# Side-chain chemistry of a nanobody against a HigA antidote protein

A binder at this site had to cover exposed hydrophobic side chains on helices while accommodating the charges and polar loop backbone around them. The target was a HigA-family addiction module antidote protein from Acidobacteriota, possibly a single domain of it, and the binder was a nanobody (VHH). All structures and outcomes described here were computed, and none was measured.

Target sequence: MVMQEGNIQRRVRPTHPGAVLRHMLEELTTDERDQFATLTPKELAKRLGVPARAINELIHERRAMTADMAIRLSRVFKTTPDIWMNLQKAVDLWDAAQANKNQYAKLRPIAA

Starting nanobody: EVQLVESGGGLVQAGGSLRLSCVASGITRLGFFMAWYRQPPGNERDWVATIVGGDELYADSVKGRFTVSRDNAKNTLYLQMNSLEPEDTATYYCWDLKHQIWGQGTLVTVSS

Backbone model:
């Protein structure tokens, strides 16, 4: 008896990196500690050297996290670009799997 | 004042397990985006794992061996490390994106 292969367990969509950024901006504006200036999407875009639309589209998950944006964000927030890129990778794989589930199910491994 | 304190490091033989803890103080709850990094001797910090909302992300080198989790009642982030290898030897750091702070680190040494 052979275990069935190829089935991917369904799970909730991974958190988009733009949602992470949006959540952080919201927490900064409500933090009672007042150690940070309020950082609007427009002000963040200025610090990053990008158009405000790029940040607005990112935080509303209409734009993918790119390597360029990941590097820029990592300089400002002292993260590594890998965190941002891995969040995007997870979303991209999940979205593709959902959109093309039947097509991928037809693919077979190369026989030895 | 927000502080992160890691603990649980030590000397362990290859193949062994350790659980690291990161206790957050000065906040009412853990941030939405928390991560573990590690710094091998003489090298830069490398990303290990992230917990963001309800999602867990792992570096390829630790997938299947490490598990990140949180206990919000204790304001504590955990890293369960199984099947440890000598290359896992490093000082492990907890990181909070919202507050942009690091803990002081806990040393893990894996002997062959």
């Amino acid at each position: 008896m052979v275990m069935q292969e190829g089935n991917i367990q369904r799970r909730v969509r991974p958190t988009h990196p733009g949602a992470v950024l949006r959540h952080m901006l919201e927490e900064l504006t409500t933090d009672e500690r007042d150690q940070f200036a309020t950082l609007t999407p427009k002000e963040l875009a200025k610090r990053l050297g990008v158009p405000a639309r790029a940040i607005n589209e990112l935080i509303h998950e209409r734009r993918a996290m790119t390597a360029d944006m990941a590097i820029r964000l990592s300089r400002v927030f002292k993260t590594t670009p890998d965190i941002w890129m891995n969040l995007q990778k997870a979303v991209d794989l999940w979205d593709a799997a959902q959109a093309n589930k039947n097509q991928y199910a037809k693919l077979r491994p190369i026989a030895a | 004042e927000v502080q992160l304190v890691e603990s649980g490091g030590g000397l362990v033989q290859a193949g062994g397990s350790l659980r690291l803890s990161c206790v957050a103080s000065g906040i009412t709850r853990l941030g939405f985006f928390m991560a573990w990094y590690r710094q091998p001797p003489g090298n830069e910090r490398d990303w290990v794992a992230t917990i963001v909302g309800g999602d867990e992300l792992y570096a390829d080198s630790v997938k299947g061996r490490f598990t990140v989790s949180r206990d919000n009642a204790k304001n504590t982030l955990y890293l369960q490390m199984n099947s440890l290898e000598p290359e896992d030897t490093a000082t492990y750091y907890c990181w909070d994106l919202k507050h942009q702070i690091w803990g002081q680190g806990t040393l893990v040494t894996v002997s062959s």

Residues are numbered sequentially along each chain, not by an antibody scheme. Each trial was built on the running best and compared with it.

## 1. L97Q and H99R

The CDR3 mutations L97Q and H99R together ranked higher than the starting design and were carried forward. Like the leucine, Gln97 lay against target Met24 and Phe77, but its amide added a hydrogen bond to the Phe77 backbone. Position 99 stayed peripheral, with histidine grazing target Phe36 and arginine grazing Asp31. Binder Phe33 also moved from target Val20 to Met24 and Thr79. The hydrogen bond was a plausible source of the gain, although the two mutations were not separated.

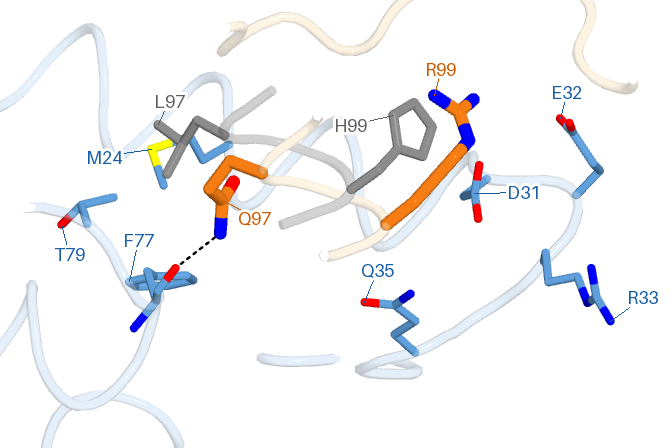
L97Q and H99R, with old side chains in gray, new ones in orange and target residues, including Met24, Asp31 and Phe77, in blue. In every panel, a dashed line is a polar contact in that particular model; the text follows the consensus of the predictions, so the two can differ.

## 2. F32D

F32D in CDR1 was strongly disfavored by the calculation. Phe32 had rested on target Val20 and His23 while its backbone hydrogen-bonded to Glu27. With aspartate, the complex could not be modelled reliably. A small, charged group was probably a poor substitute for a ring covering a partly hydrophobic surface.

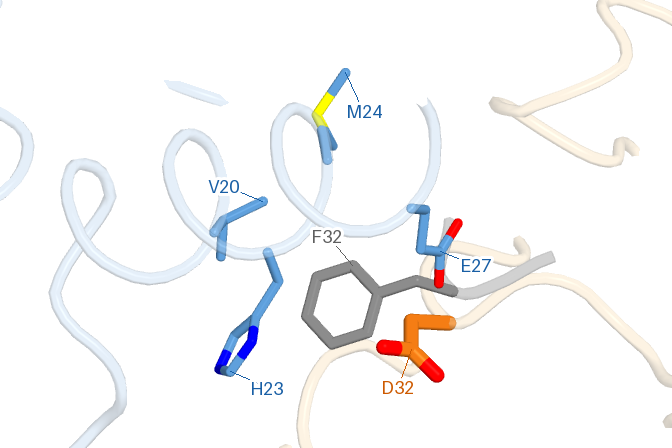
F32D beside target Val20, His23, Met24 and Glu27.

## 3. F32Y and K98L

Combining F32Y with K98L left the ranking about the same, and neither was kept. Tyr32 reproduced the contacts of phenylalanine. Leu98 gave up the lysine's salt bridge to target Asp31 and lay against Met24, Glu27, Leu28 and Phe77. The binder shifted, gaining a salt bridge from its Arg99 to target Glu27 but losing framework contacts with target Thr80 and Ile83. These gains and losses may have offset each other.

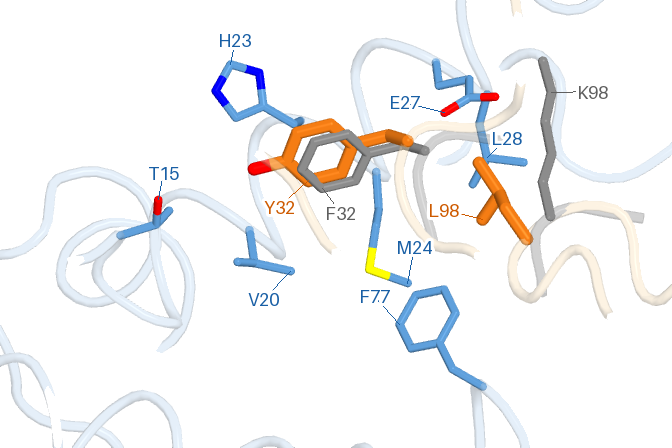
F32Y and K98L with target Val20, His23, Met24, Glu27, Leu28 and Phe77.

## 4. F33M

F33M in CDR1 was superior by the score and joined the running best. Methionine touched the same target residues as phenylalanine: Met24, Thr79 and Ile83. Elsewhere, binder Asp55 reached target Leu87, and binder Gln100 formed a hydrogen bond to target Lys78. The new side chain may have let its neighbors settle more favorably, but its own contacts did not explain the gain.

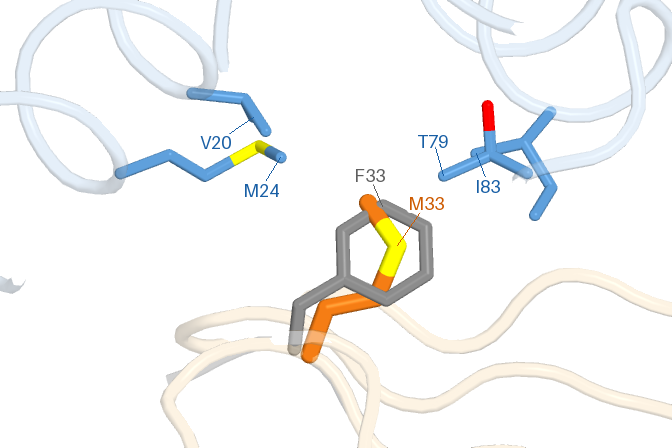
F33M among target Val20, Met24, Thr79 and Ile83.

## 5. F32M and Y58N

The design carrying F32M and Y58N ranked far lower. Met32 retained the contacts with target Val20, His23 and Glu27 but lost the ring's contact with Met24. In CDR2, Tyr58 had only brushed target Asn86, and Asn58 found no lasting partner. Binder Tyr37 and Trp47 also lost contact with target Thr80, and Trp47 with Asp82. Removing either aromatic ring, or both, could have caused the drop.

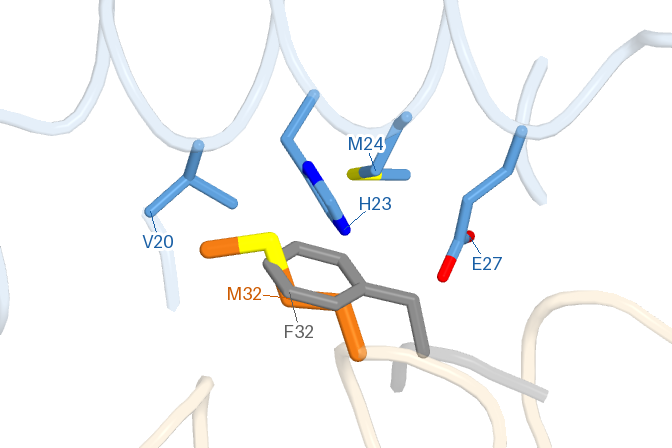
F32M against target Val20, His23, Met24 and Glu27.

## 6. G26R

G26R in CDR1 made no appreciable difference to the score and was not retained. Neither glycine nor arginine held a steady contact with the target, so the added charge apparently had little to act on.

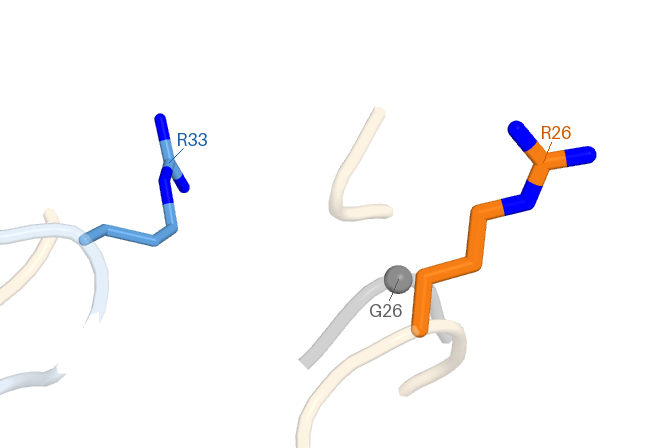
G26R and target Arg33.

## 7. K98N

The calculation disfavored K98N. Lys98 had lain along target Glu27 and formed a salt bridge with Asp31. The shorter, neutral asparagine instead hydrogen-bonded to Glu27 and the Met24 backbone, and touched Leu28. Meanwhile, binder Met33 lost target Thr79, and binder Tyr37 and Trp47 lost target Thr80. The new hydrogen bonds seemingly did not repay what was given up across the interface.

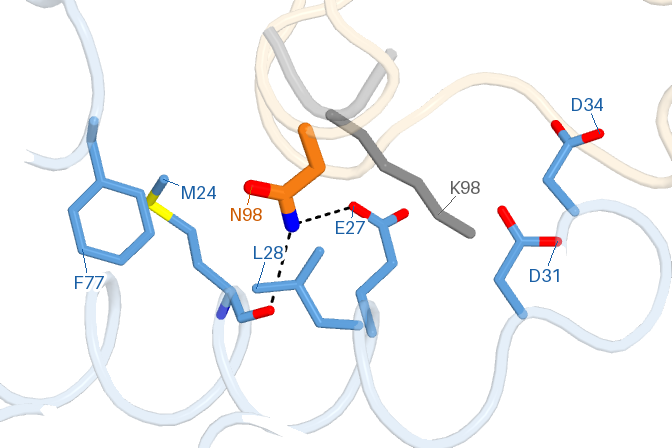
K98N with target Met24, Glu27, Leu28 and Asp31.

## 8. L57D

With L57D in CDR2, the design ranked about level with the running best, which kept its leucine. Leu57 had covered target Ile83, Asn86 and Leu87. Aspartate lost Leu87 but hydrogen-bonded to Asn86 and the Ile83 backbone. Binder Arg99 gained a salt bridge to target Asp34, while binder Tyr37 and Trp47 lost some packing. This mixed surface appeared to accept polar bonding in exchange for hydrophobic contact.

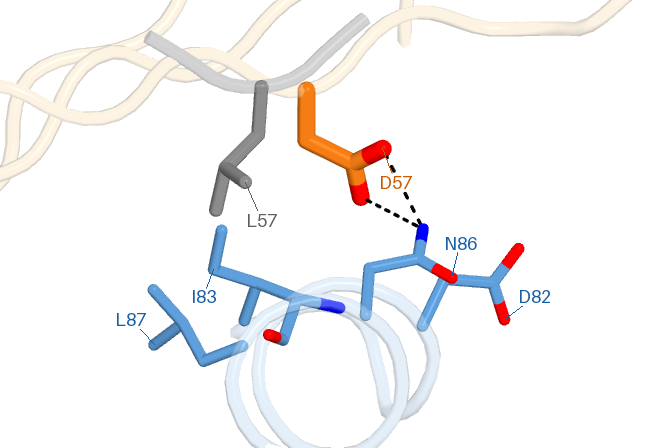
L57D next to target Asp82, Ile83, Asn86 and Leu87.

## 9. Q97I

Q97I was far inferior by the score. Isoleucine touched target Met24 and Thr79, but its hydrocarbon side chain could not replace the glutamine's hydrogen bond to the Phe77 backbone. Binder Gln100 picked up a bond to that backbone without rescuing the design, and binder Met33, Tyr37 and Asp55 lost contacts. Together with trial 1, this suggested that position 97 benefited from a side chain able both to pack and to hydrogen-bond.

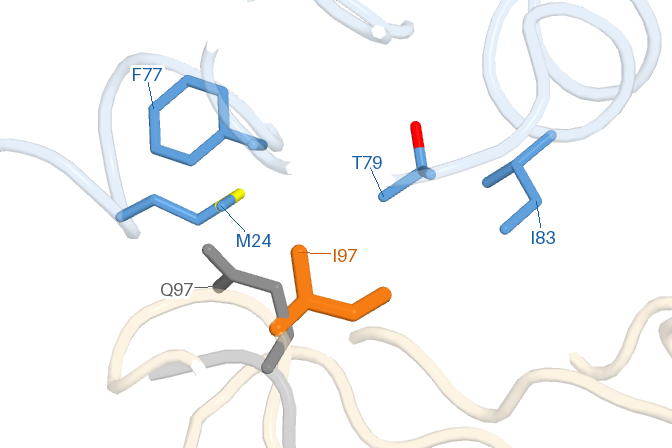
Q97I among target Met24, Phe77, Thr79 and Ile83.

## 10. G26D

The calculation was indifferent to G26D, and glycine stayed. Like glycine and arginine before it, aspartate made no persistent contact with the target. Opposite charges had given the same outcome, consistent with a position outside the interface.

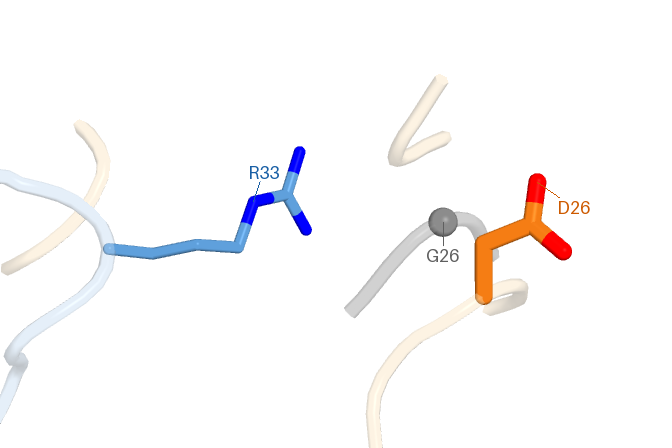
G26D and target Arg33.

## 11. D55E

D55E in CDR2 was favored by the calculation and became part of the running best. Asp55 had hydrogen-bonded to target Thr15 and touched Leu87. Glutamate kept both interactions, added packing on Thr15 and a hydrogen bond to its backbone, and formed a salt bridge with target Arg10. Since the charge was unchanged, the gain probably came from the reach of one extra methylene group.

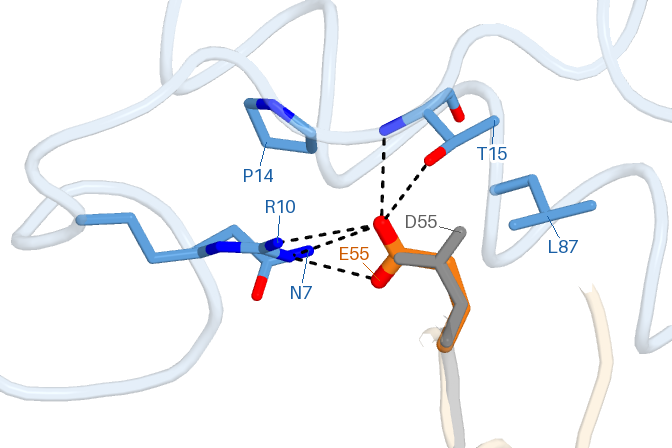
D55E with target Arg10, Pro14, Thr15 and Leu87.

## 12. G54P

G54P ranked about the same as the running best and was set aside. Gly54 had no stable target contact, and proline only skimmed target Thr15. Proline restricts the backbone far more than glycine does, but any stiffening of CDR2 brought no evident benefit.

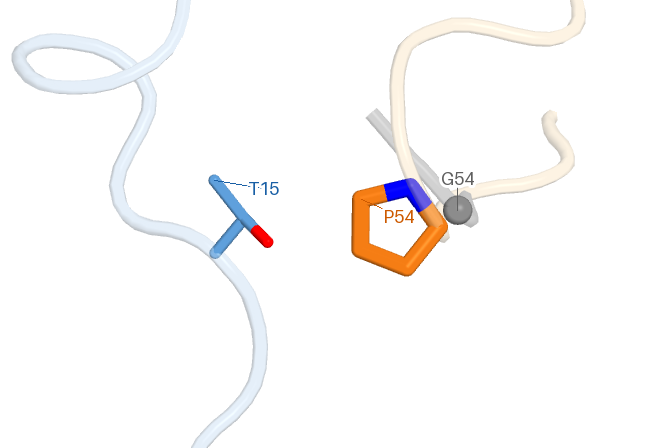
G54P near target Thr15.

## 13. T28S

The score was essentially unchanged by T28S in CDR1, so threonine remained. Serine formed a hydrogen bond to target Glu32, where threonine had lacked a steady partner. Such a bond at the edge of an interface competes with water, which may explain why it counted for little.

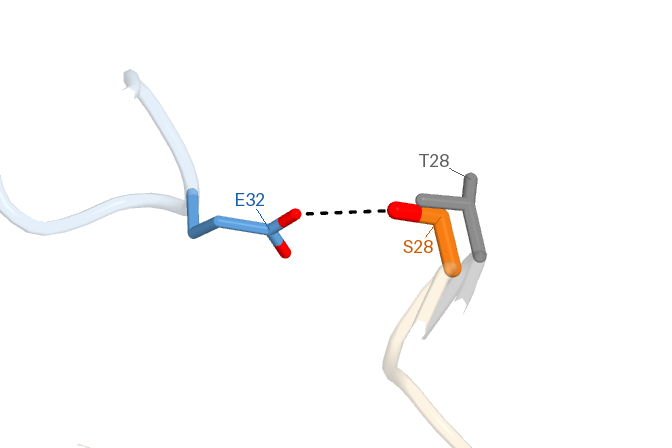
T28S near target Glu32.

## 14. E56L

E56L in CDR2 was neither favored nor disfavored, and it was not adopted. Although position 56 sat between two binder residues that touched the target, neither glutamate nor leucine made a lasting contact there.

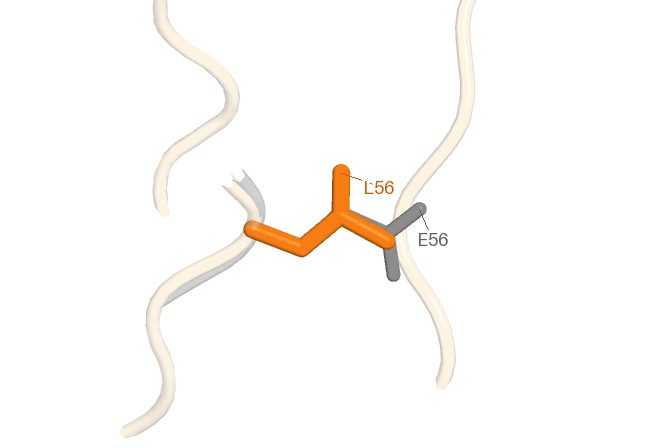
E56L, with no target residue close enough to be drawn.

## 15. T50L

T50L in CDR2 ranked lower than the running best. Both threonine and leucine touched target Ile83, but with leucine the binder sat differently. Its Met33 lost Ile83, and its Trp47 lost target Thr80 and Asp82. The larger side chain probably acted as a wedge, keeping its own contact at its neighbors' expense.

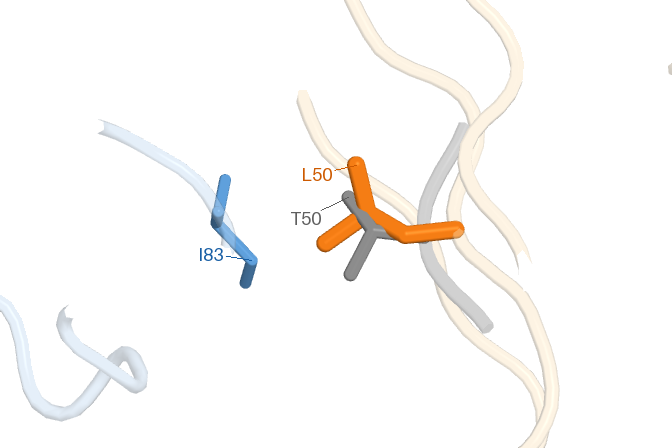
T50L against target Ile83.

## 16. K98H

K98H came out roughly even by the score and was not carried forward. In this running best, Lys98 lay against target Glu27 without the earlier salt bridge to Asp31. Histidine touched Glu27, Leu28 and Asp31, while binder Gln97 lost its packing against target Phe77. The wider contact at position 98 yielded no net advantage.

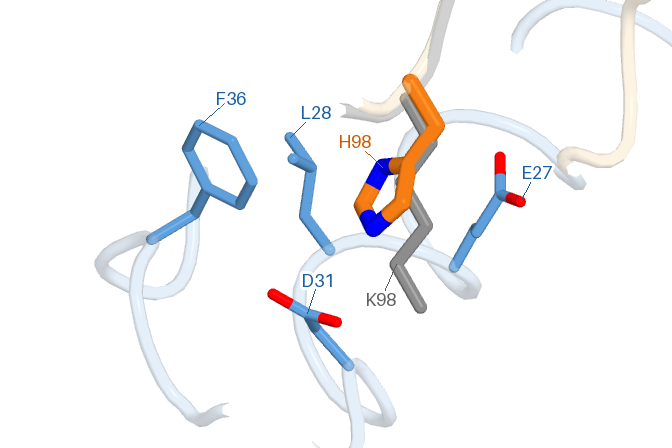
K98H with target Glu27, Leu28, Asp31 and Phe36.

## 17. M33Y

The ranking held steady with M33Y, and methionine was retained. Tyrosine met the same target residues, Met24, Thr79 and Ile83. Because an aromatic ring did about as well as methionine here, simple relief of crowding was an unlikely explanation for methionine's earlier advantage over phenylalanine.

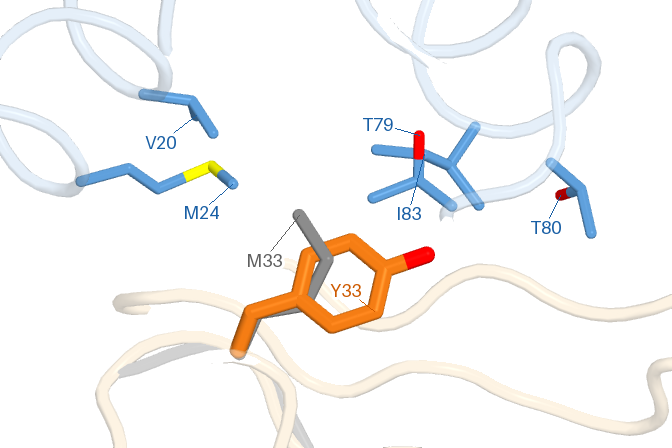
M33Y among target Val20, Met24, Thr79, Thr80 and Ile83.

## 18. E55K

E55K was heavily disfavored by the calculation. The salt bridge to target Arg10 and the hydrogen bonds to Thr15 disappeared, leaving lysine with only a glancing contact on Leu87. Binder Met33 also lost target Thr79, and binder Gln100 switched its hydrogen bond from target Lys78 to the Phe77 backbone. Lysine could not replace a carboxylate as a hydrogen-bond acceptor, and Arg10 may also have repelled it.

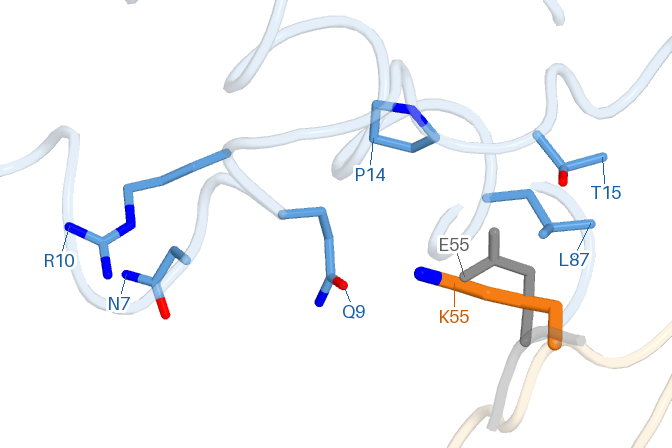
E55K with target Arg10, Pro14, Thr15 and Leu87.

## 19. T28S and G54P

Together, T28S and G54P ranked on a par with the running best, as each had alone, and were left out. Pro54 again just brushed target Thr15. Ser28 made no steady contact this time, suggesting that its earlier hydrogen bond to target Glu32 had been fragile.

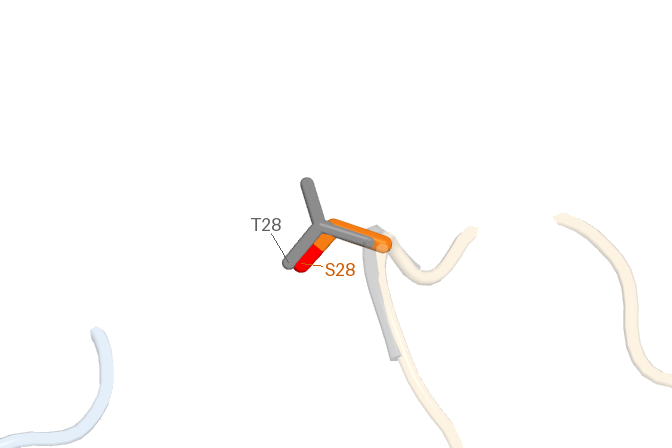
T28S, with no target residue near enough to be shown.

## The final design

The overall best was the design from trial 11, carrying F33M, D55E, L97Q and H99R. It ranked far higher than the starting nanobody, and its interface was predicted with confidence.

Final sequence: EVQLVESGGGLVQAGGSLRLSCVASGITRLGFMMAWYRQPPGNERDWVATIVGGEELYADSVKGRFTVSRDNAKNTLYLQMNSLEPEDTATYYCWDQKRQIWGQGTLVTVSS

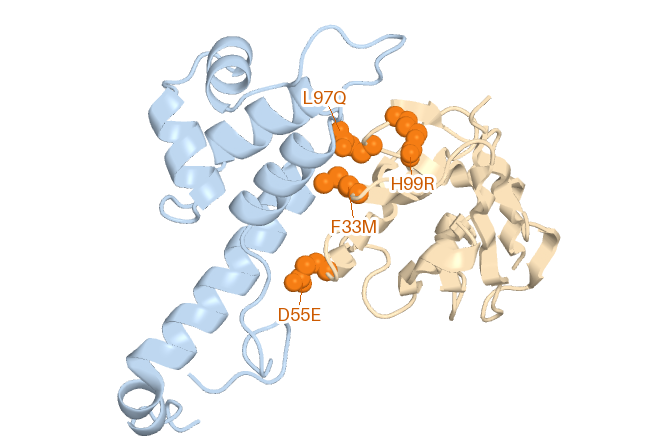
The whole final complex, with the target in pale blue, the binder in pale orange and the side chains that differ from the start as orange spheres.

## What this target wanted from a binder

The predictions favored a largely hydrophobic center. At binder position 32 this meant an aromatic ring over target Val20 and His23, with tyrosine tolerated in a paired mutation. At position 33, methionine or tyrosine suited target Met24, Thr79 and Ile83. Binder Tyr37, Trp47 and the compact Thr50 covered the patch around target Thr80 and Ile83. Contacts with that patch were lost in several lower-ranked designs, though also in some that ranked level.

Around this center, the calculation favored polar side chains long enough to reach specific partners: glutamate at binder position 55 for target Arg10 and Thr15, and glutamine at 97 for the backbone of target Phe77. Binder position 57 accepted leucine or aspartate, and 98 accepted lysine, histidine or, in a paired mutation, leucine. The mutations tried at 26, 28, 54 and 56 mattered little, and the contribution of Arg99 was never isolated.

The predictions argued against aspartate at binder position 32, the combined loss of the rings at 32 and 58, the bulk of leucine at 50, lysine at 55, isoleucine at 97 and asparagine at 98. Overall, they favored adding a well-placed polar interaction while preserving most of the surrounding packing.